The target is a glutaredoxin family protein from Exiguobacterium.

Target sequence: MKITVYTSENCTFCKLQKEFMLEKGLNYTNVNIYESKEKFDAFKSEDGIGTPLTIVEKDNGEKVKIHGFNLLEIEKQLQLSDNN

Starting binder, a nanobody numbered sequentially along its chain: EVQLVESGGGLVQPGGSLRLSCAASGRTSGYHFYGWFRQAPGQEREFVALILWSVGIADYSDSAKGRFTISRDNAKNTVYLQMNSLKPEDTGVYFCAAMSGSRDYEDYWGQGTQVTVSS

In silico complex, binder last:
């Protein structure tokens, strides 16, 4: 499973999502959409409208796009349990 | 529908402290983020602080870091903003917000409470 999170500076939900994912021990690639034209173009090619945008590429080839810090969808797609 | 009721605003001298409260009620399912935004006259509403209710992680604007603390009380369904070392530039109407973090759901806002910091 490969996780990419498109982010921008001064994005509160981006900061909260990164902190949440770190606390859960999740590995992901952070892509700052304003760092280069290439990174912004990659974001737009994933139908990016705003940040954060989370792309989950599963081992079976399934690809899921999660717009915003949608807590329930992130927990579902990353198979996070309620056994806190 | 989420209902948000702010309290705790007032007039304070520079260097003073205030504690804002926001009581949440109604259908809060799916609203995982609670926080505070403020608006000075002639300015856009700006972010102050936001907390993820379930785990208590929080983010702050640069102007709030080190002076303001957001917290929540599960039993009272209430979010607090402790504001210390207040400055005249903190003056404005402070709005409580409830957010899902998803574009599929509208954010809810309180009526606002006035904070005035003046020497």
């Amino acid at each position: 499973m490969k996780i990419t999170v498109y982010t921008s500076e001064n994005c509160t939900f981006c900061k909260l999502q990164k902190e949440f994912m770190l606390e859960k021990g999740l590995n992901y690639t952070n892509v700052n959409i304003y760092e280069s034209k290439e990174k912004f173009d990659a974001f737009k090619s994933e139908d990016g409208i705003g940040t954060p945008l989370t792309i989950v590429e599963k081992d079976n080839g399934e690809k899921v796009k999660i717009h915003g810090f949608n807590l329930l969808e992130i927990e579902k797609q990353l198979q996070l349990s309620d056994n806190n | 529908e989420v209902q948000l009721v702010e309290s705790g605003g007032g007039l304070v001298q520079p260097g003073g402290s205030l504690r804002l409260s926001c009581a949440a009620s109604g259908r809060t399912s799916g609203y995982h983020f609670y926080g505070w935004f403020r608006q000075a006259p002639g300015q856009e509403r700006e972010f102050v602080a936001l907390i993820l209710w379930s785990v208590g992680i929080a983010d702050y604007s640069d102007s709030a870091k080190g002076r303001f603390t957001i917290s929540r009380d599960n039993a009272k369904n209430t979010v607090y903003l402790q504001m210390n070392s207040l400055k005249p530039e903190d003056t404005g109407v402070y709005f409580c917000a409830a957010m899902s973090g998803s574009r599929d759901y509208e954010d809810y806002w309180g009526q606002g409470t006035q904070v005035t910091v003046s020497s």

Every structure here is a computer model, and every effect on binding is predicted from those models rather than measured.

## Step 1: I57H

Q: The binder's I57, in CDR2, rests against L16, E19 and F20 on a target helix. What is the predicted effect of I57H on affinity?

A: Predicted affinity falls sharply, and the binder has no reliable placement. A polar ring is probably a poor substitute for a branched hydrocarbon beside leucine and phenylalanine. I57 stays.

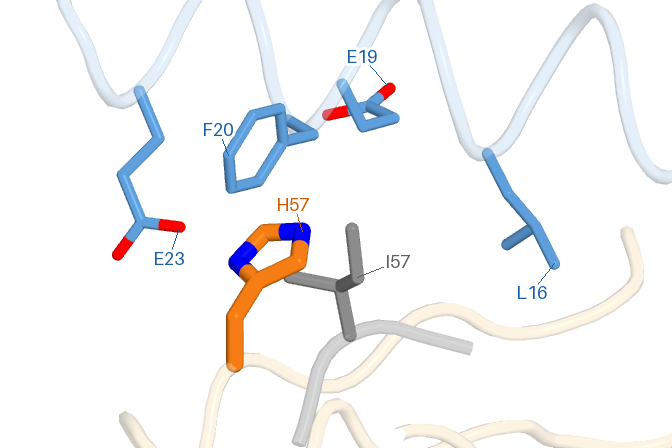
I57H beside target L16, E19, F20 and E23, with the old side chain gray, the new one orange and target residues blue. Dashes in these pictures mark polar contacts in a single prediction; the text counts only contacts that most of the models share.

## Step 2: I57Y

Q: I57Y replaces the same isoleucine on target L16, E19 and F20. Is the predicted binder stronger, weaker or unchanged?

A: Much weaker, again without a dependable model of the complex. Tyrosine offers plenty of nonpolar surface, so its size or flat shape may be the obstacle. We keep the starting design.

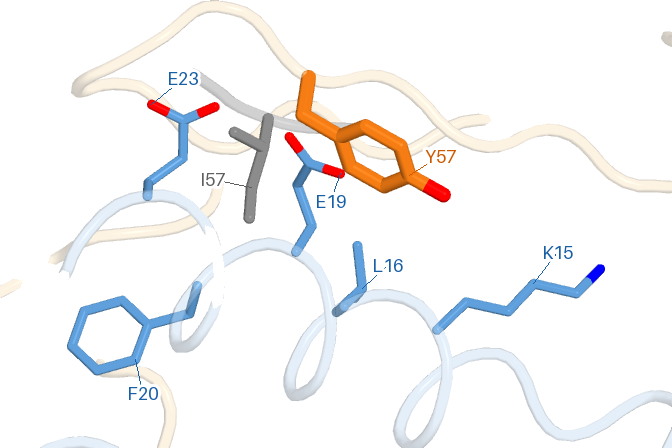
I57Y with target K15, L16, E19, F20 and E23.

## Step 3: S54A

Q: The binder's S54, in CDR2, only grazes target L71. Should we expect S54A to bind worse than the best design so far?

A: Yes, it is predicted to bind worse, so serine stays. Alanine makes no consistent contact with the target, but losing so faint a touch hardly explains the result.

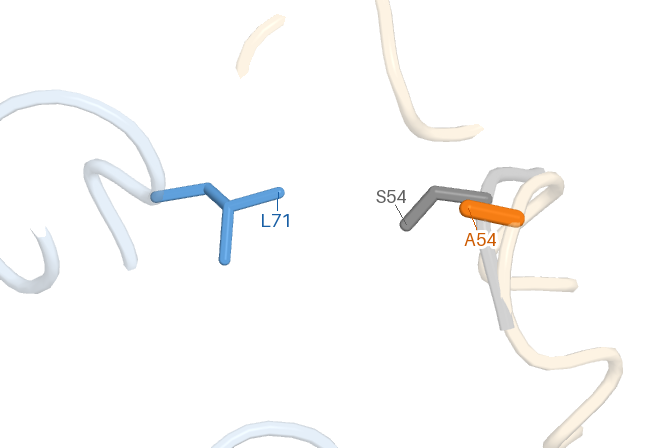
S54A near target L71.

## Step 4: D59N

Q: The binder's D59, in CDR2, lies against target T12, K15 and L16. Does predicted binding get better or worse with D59N?

A: Far worse, most likely, and no convincing pose emerges. Asparagine has nearly the same shape but no charge, suggesting that the carboxylate matters beside the positive K15. D59 is retained.

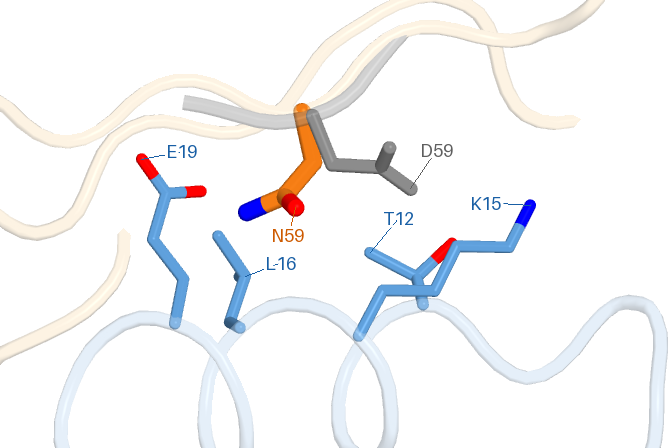
D59N laid onto the earlier design's pose, with target T12, K15, L16 and E19.

## Step 5: F33L/L52S

Q: The binder's F33, in CDR1, meets target F13, L16 and F69, while its L52, in CDR2, meets F20 and F69. How does F33L/L52S affect predicted affinity?

A: It drops steeply, and the binding pose is uncertain. Both replacements remove hydrophobic surface from a nonpolar patch, though we cannot divide the blame. Neither is kept.

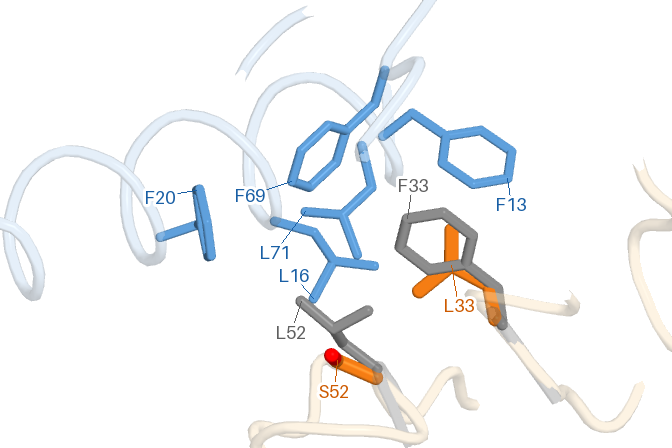
F33L/L52S laid onto the earlier design's pose, with target F13, L16, F20, F69 and L71.

## Step 6: R103P

Q: The binder's R103, in CDR3, leans on target I49. Where does the prediction put R103P: stronger, weaker or no change?

A: Stronger, and this becomes the best design so far. Proline sits against H67 on a target strand, while the binder's L50 loses touch with T12. Proline may stiffen the loop near the binder's G101, which forms a backbone-to-backbone hydrogen bond with target F69.

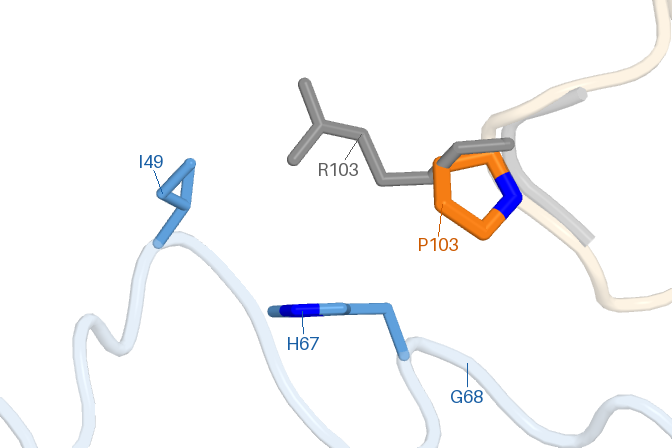
R103P with target I49, H67 and G68.

## Step 7: V55Y

Q: The binder's V55, in CDR2, touches target F20. Is V55Y expected to bind worse than the best design so far?

A: No, it should bind better, and we carry it forward. Tyrosine keeps F20, reaches K24 and L71, and hydrogen-bonds to E75. Nearby, the binder's L52 trades F20 for L71, and its I57 leaves L16. A long ring with a polar tip seems to suit a hydrophobic patch bordered by charges.

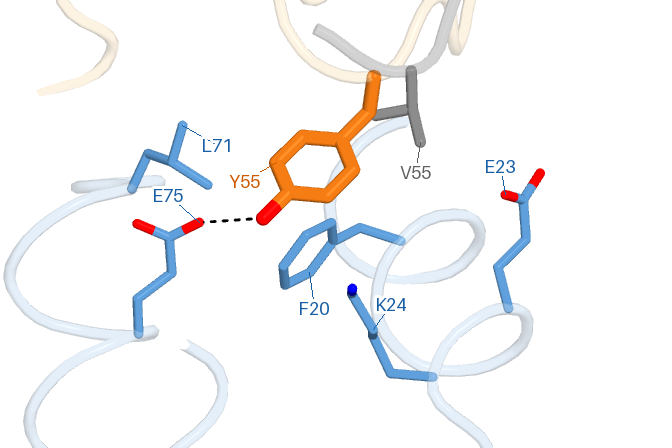
V55Y with target F20, E23, K24, L71 and E75.

## Step 8: D59K

Q: The binder's D59 now hydrogen-bonds to target T12 and rests on K15 and L16. Is D59K predicted to help or hurt binding?

A: It most likely hurts badly, leaving no trustworthy pose. Lysine cannot accept a hydrogen bond and would bring positive charge toward K15. Together with D59N, this argues for the acid, which we keep.

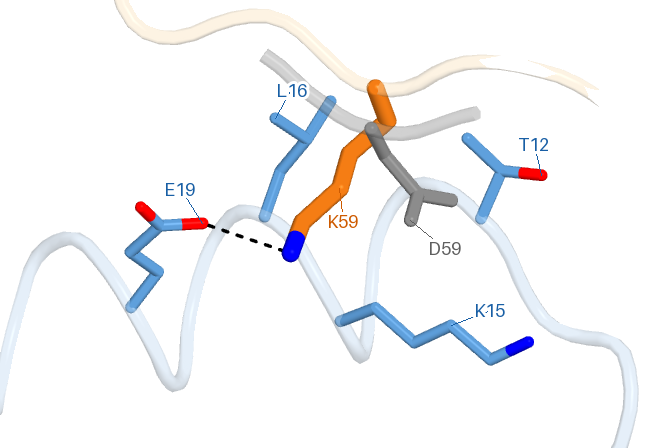
D59K with target T12, K15, L16 and E19.

## Step 9: F33Y

Q: The binder's F33 nestles among target F13, L16 and F69. What does F33Y do to computed affinity?

A: Computed affinity decreases greatly, so F33 stays. Tyrosine keeps those neighbors and even adds a hydrogen bond to the F69 backbone, while the binder's D59 loses its bond to T12. Perhaps burying a hydroxyl here costs more than the new bond repays.

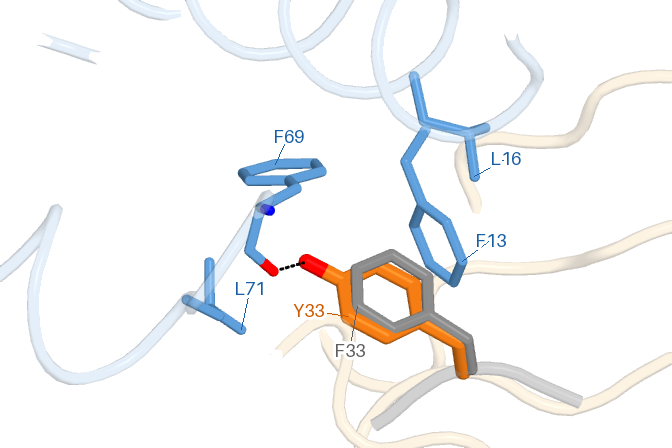
F33Y with target F13, L16, F69 and L71.

## Step 10: L52I

Q: The binder's L52 contacts target F69 and L71. Does L52I give a stronger, weaker or unchanged binder in the models?

A: A weaker one, and it is set aside. Isoleucine holds F69 but exchanges L71 for L16 and F20. The binder's D59 gains a salt bridge to K15, yet loses its T12 hydrogen bond and approaches the like-charged E19. Branching nearer the backbone may disturb how CDR2 sits.

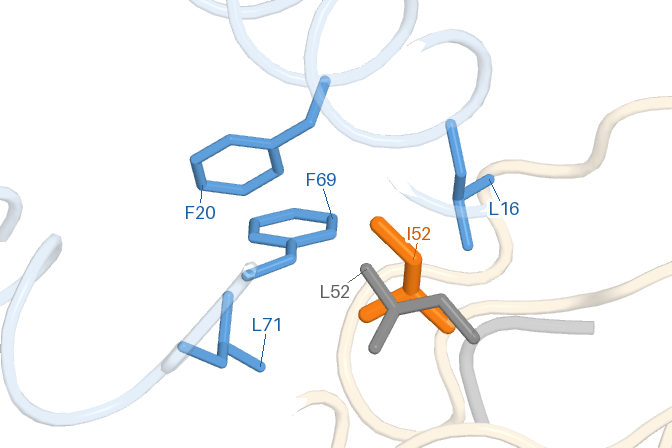
L52I with target L16, F20, F69 and L71.

## Step 11: S102A

Q: The binder's S102, in CDR3, just brushes target H67 and N70. Should S102A be expected to bind worse than the best design so far?

A: No, it is predicted to bind about the same. Alanine settles against N70, and the hydroxyl apparently contributes little. With nothing gained, S102 remains.

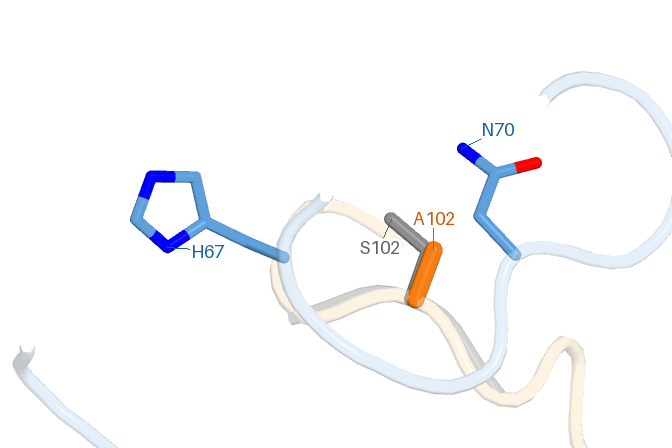
S102A near target H67 and N70.

## Step 12: I57V

Q: The binder's I57 now lies along target E19, F20 and E23. Is predicted binding better or worse with I57V?

A: Worse, most likely, so we keep isoleucine. Valine retains only E19. The chemistry is similar, but the shorter side chain seems unable to reach F20 and E23.

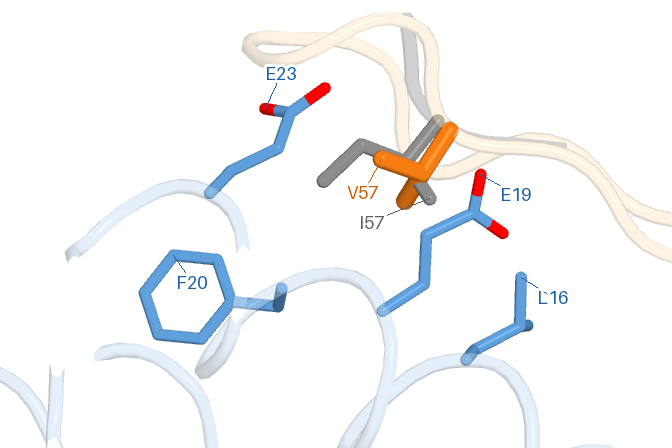
I57V with target L16, E19, F20 and E23.

## Step 13: Y55T/I57R

Q: The binder's Y55 spans target F20, K24 and L71 and bonds to E75, while its I57 covers E19, F20 and E23. What effect is predicted for Y55T/I57R?

A: A large loss of affinity, with no credible pose, so both are dropped. Arginine might seem a match for the glutamates, but the pair likely sacrifices hydrophobic cover over F20. This step alone cannot separate their effects.

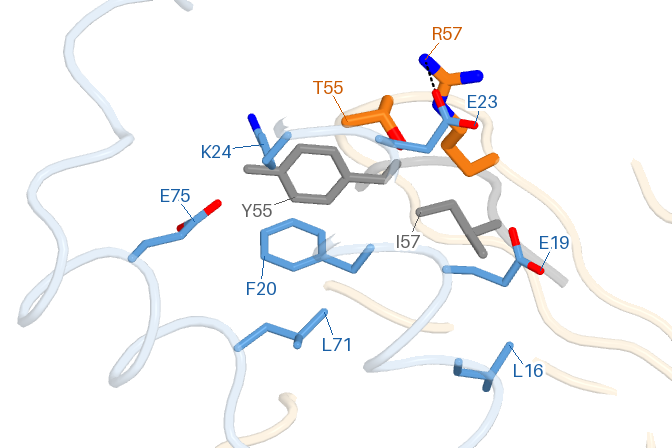
Y55T/I57R with target L16, E19, F20, E23, K24, L71 and E75.

## Step 14: Y55T

Q: Y55T alone replaces the binder's ring on target F20, K24 and L71, with its bond to E75. Is the prediction stronger, weaker or no change?

A: Weaker, so Y55 stays. Threonine touches F20 and E23 but, probably for lack of reach, misses K24, L71 and E75. The loss is smaller than in the previous step, suggesting that I57R added harm of its own.

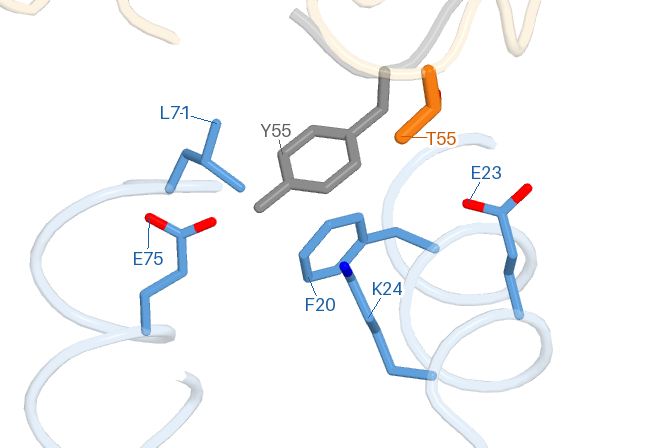
Y55T with target F20, E23, K24, L71 and E75.

## Step 15: A58M

Q: The binder's A58, in CDR2, has only glancing contact with target L16. Would we expect A58M to bind worse than the best design so far?

A: No, predicted binding is about the same, and alanine remains. Methionine also just skims L16, so its extra length presumably lies outside the interface.

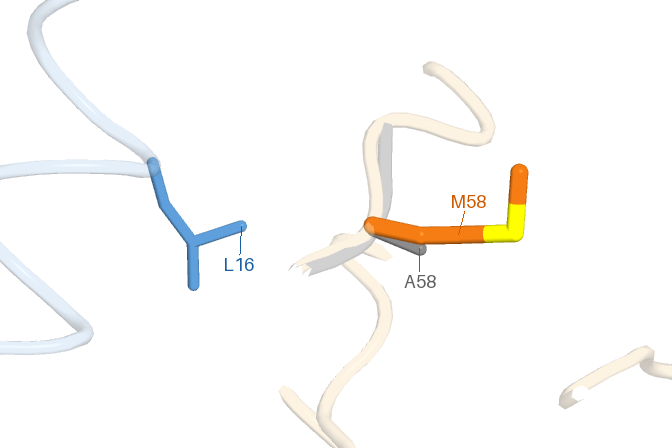
A58M near target L16.

## Step 16: M99Y

Q: The binder's M99, in CDR3, presses on target F13. Which way does predicted binding move with M99Y?

A: It most likely gets much worse, so M99 stays. Tyrosine still meets F13, and the binder's L52 loses L71, which hardly accounts for so large a drop. A rigid ring may fit less well than flexible methionine.

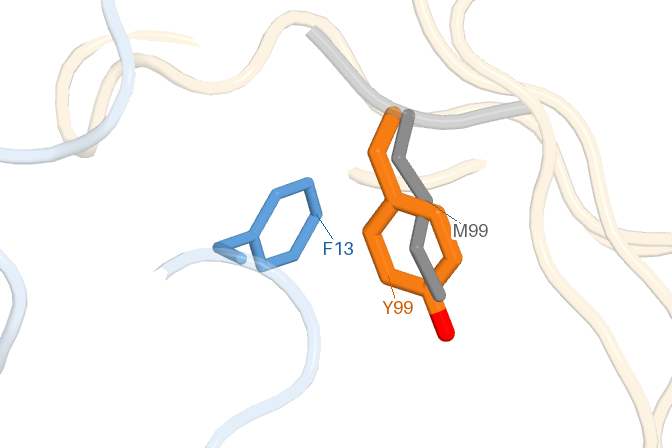
M99Y against target F13.

## Step 17: G30R/H32P

Q: In the binder's CDR1, G30 has no lasting target contact, and H32 rests on target L71 and L72. How does G30R/H32P change predicted affinity?

A: Predicted affinity increases, and both replacements enter the best design so far. Arginine grazes L72 and proline sits on L71. Elsewhere, the binder's S102 meets N70, and its K65 nears the like-charged K15. Losing glycine and gaining proline could steady the loop, but neither replacement can be credited alone.

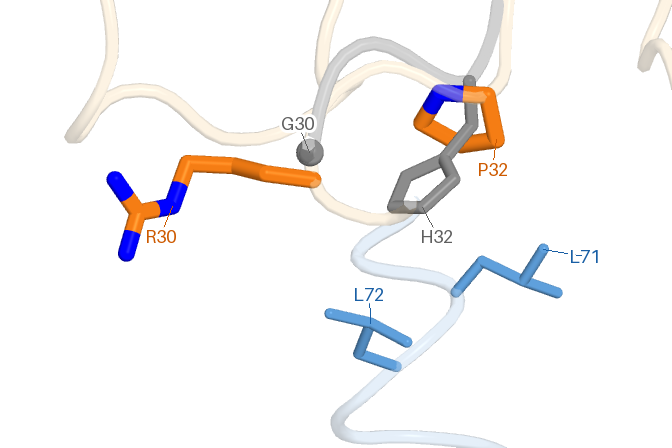
G30R/H32P with target L71 and L72.

## Step 18: Y55F/G101A

Q: The binder's Y55 lies on target F20, K24 and L71 and bonds to E75, while its G101 bonds backbone to backbone with F69. Is Y55F/G101A predicted to be stronger, weaker or unchanged?

A: Much weaker, with no well-defined pose, and we keep neither. Phenylalanine lacks the hydroxyl that bonds to E75, and alanine's methyl could crowd the close backbone approach. Either or both may be responsible.

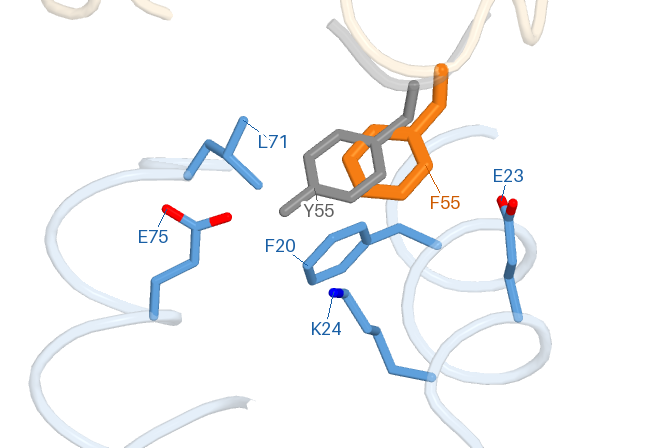
The Y55F replacement with target F20, E23, K24, L71 and E75.

## Step 19: F33I

Q: The binder's F33 still sits among target F13, L16 and F69. Is F33I expected to bind worse than the best design so far?

A: Yes, it is predicted to bind worse, and F33 stays. Isoleucine touches the same residues but probably fills the space between the aromatic rings less well. The binder's D59 also loses L16 and its T12 hydrogen bond, while gaining a salt bridge to K15.

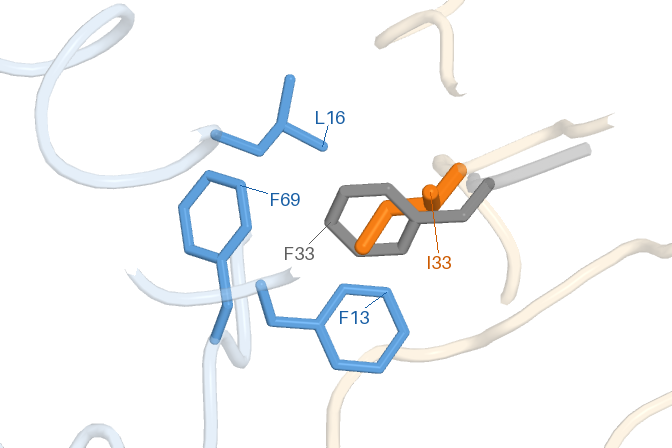
F33I with target F13, L16 and F69.

## What the predictions favor

The best design overall carries G30R/H32P/V55Y/R103P. It is predicted to bind far better than the starting nanobody, and its interface is modelled with confidence.

Final sequence: EVQLVESGGGLVQPGGSLRLSCAASGRTSRYPFYGWFRQAPGQEREFVALILWSYGIADYSDSAKGRFTISRDNAKNTVYLQMNSLKPEDTGVYFCAAMSGSPDYEDYWGQGTQVTVSS

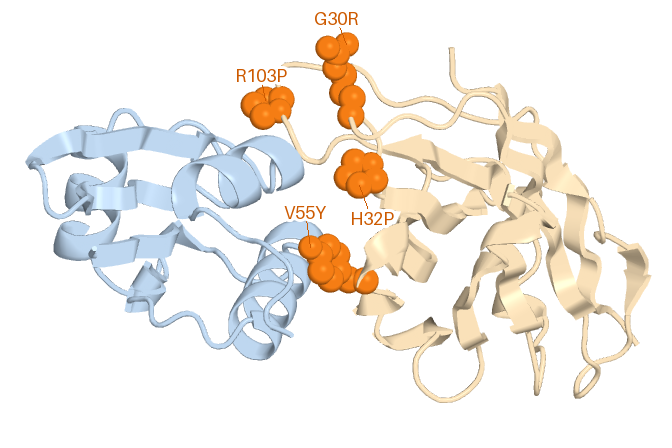
The whole final complex, with the target pale blue, the binder pale orange and side chains that differ from the start as orange spheres.

The predictions favor closely fitted hydrophobic side chains over the target's F13, L16, F20, F69 and L71. On the binder, that means phenylalanine at 33, leucine at 52, isoleucine at 57 and flexible methionine at 99, supported by L50. Tyrosine suits 55, where it can cover F20 and L71 and reach E75 with its hydroxyl.

At the edges, the models prefer aspartate at binder position 59, beside target T12 and K15, serine at 54, and proline at 103 against target H67. Arginine at 30 and proline at 32 are favored as a pair near target L71 and L72. Glycine at 101 is worth preserving for its backbone bond to target F69, although it was never changed alone. Binder positions 58 and 102 tolerate the replacements tried.

The changes to avoid in the binder are a neutral amide or positive charge at 59, rings or a shorter side chain at 57, and tyrosine at 33 or 99. Even swapping one hydrophobic residue for another at 33 or 52 weakens predicted binding, so this target appears to need the right shape as well as the right chemistry.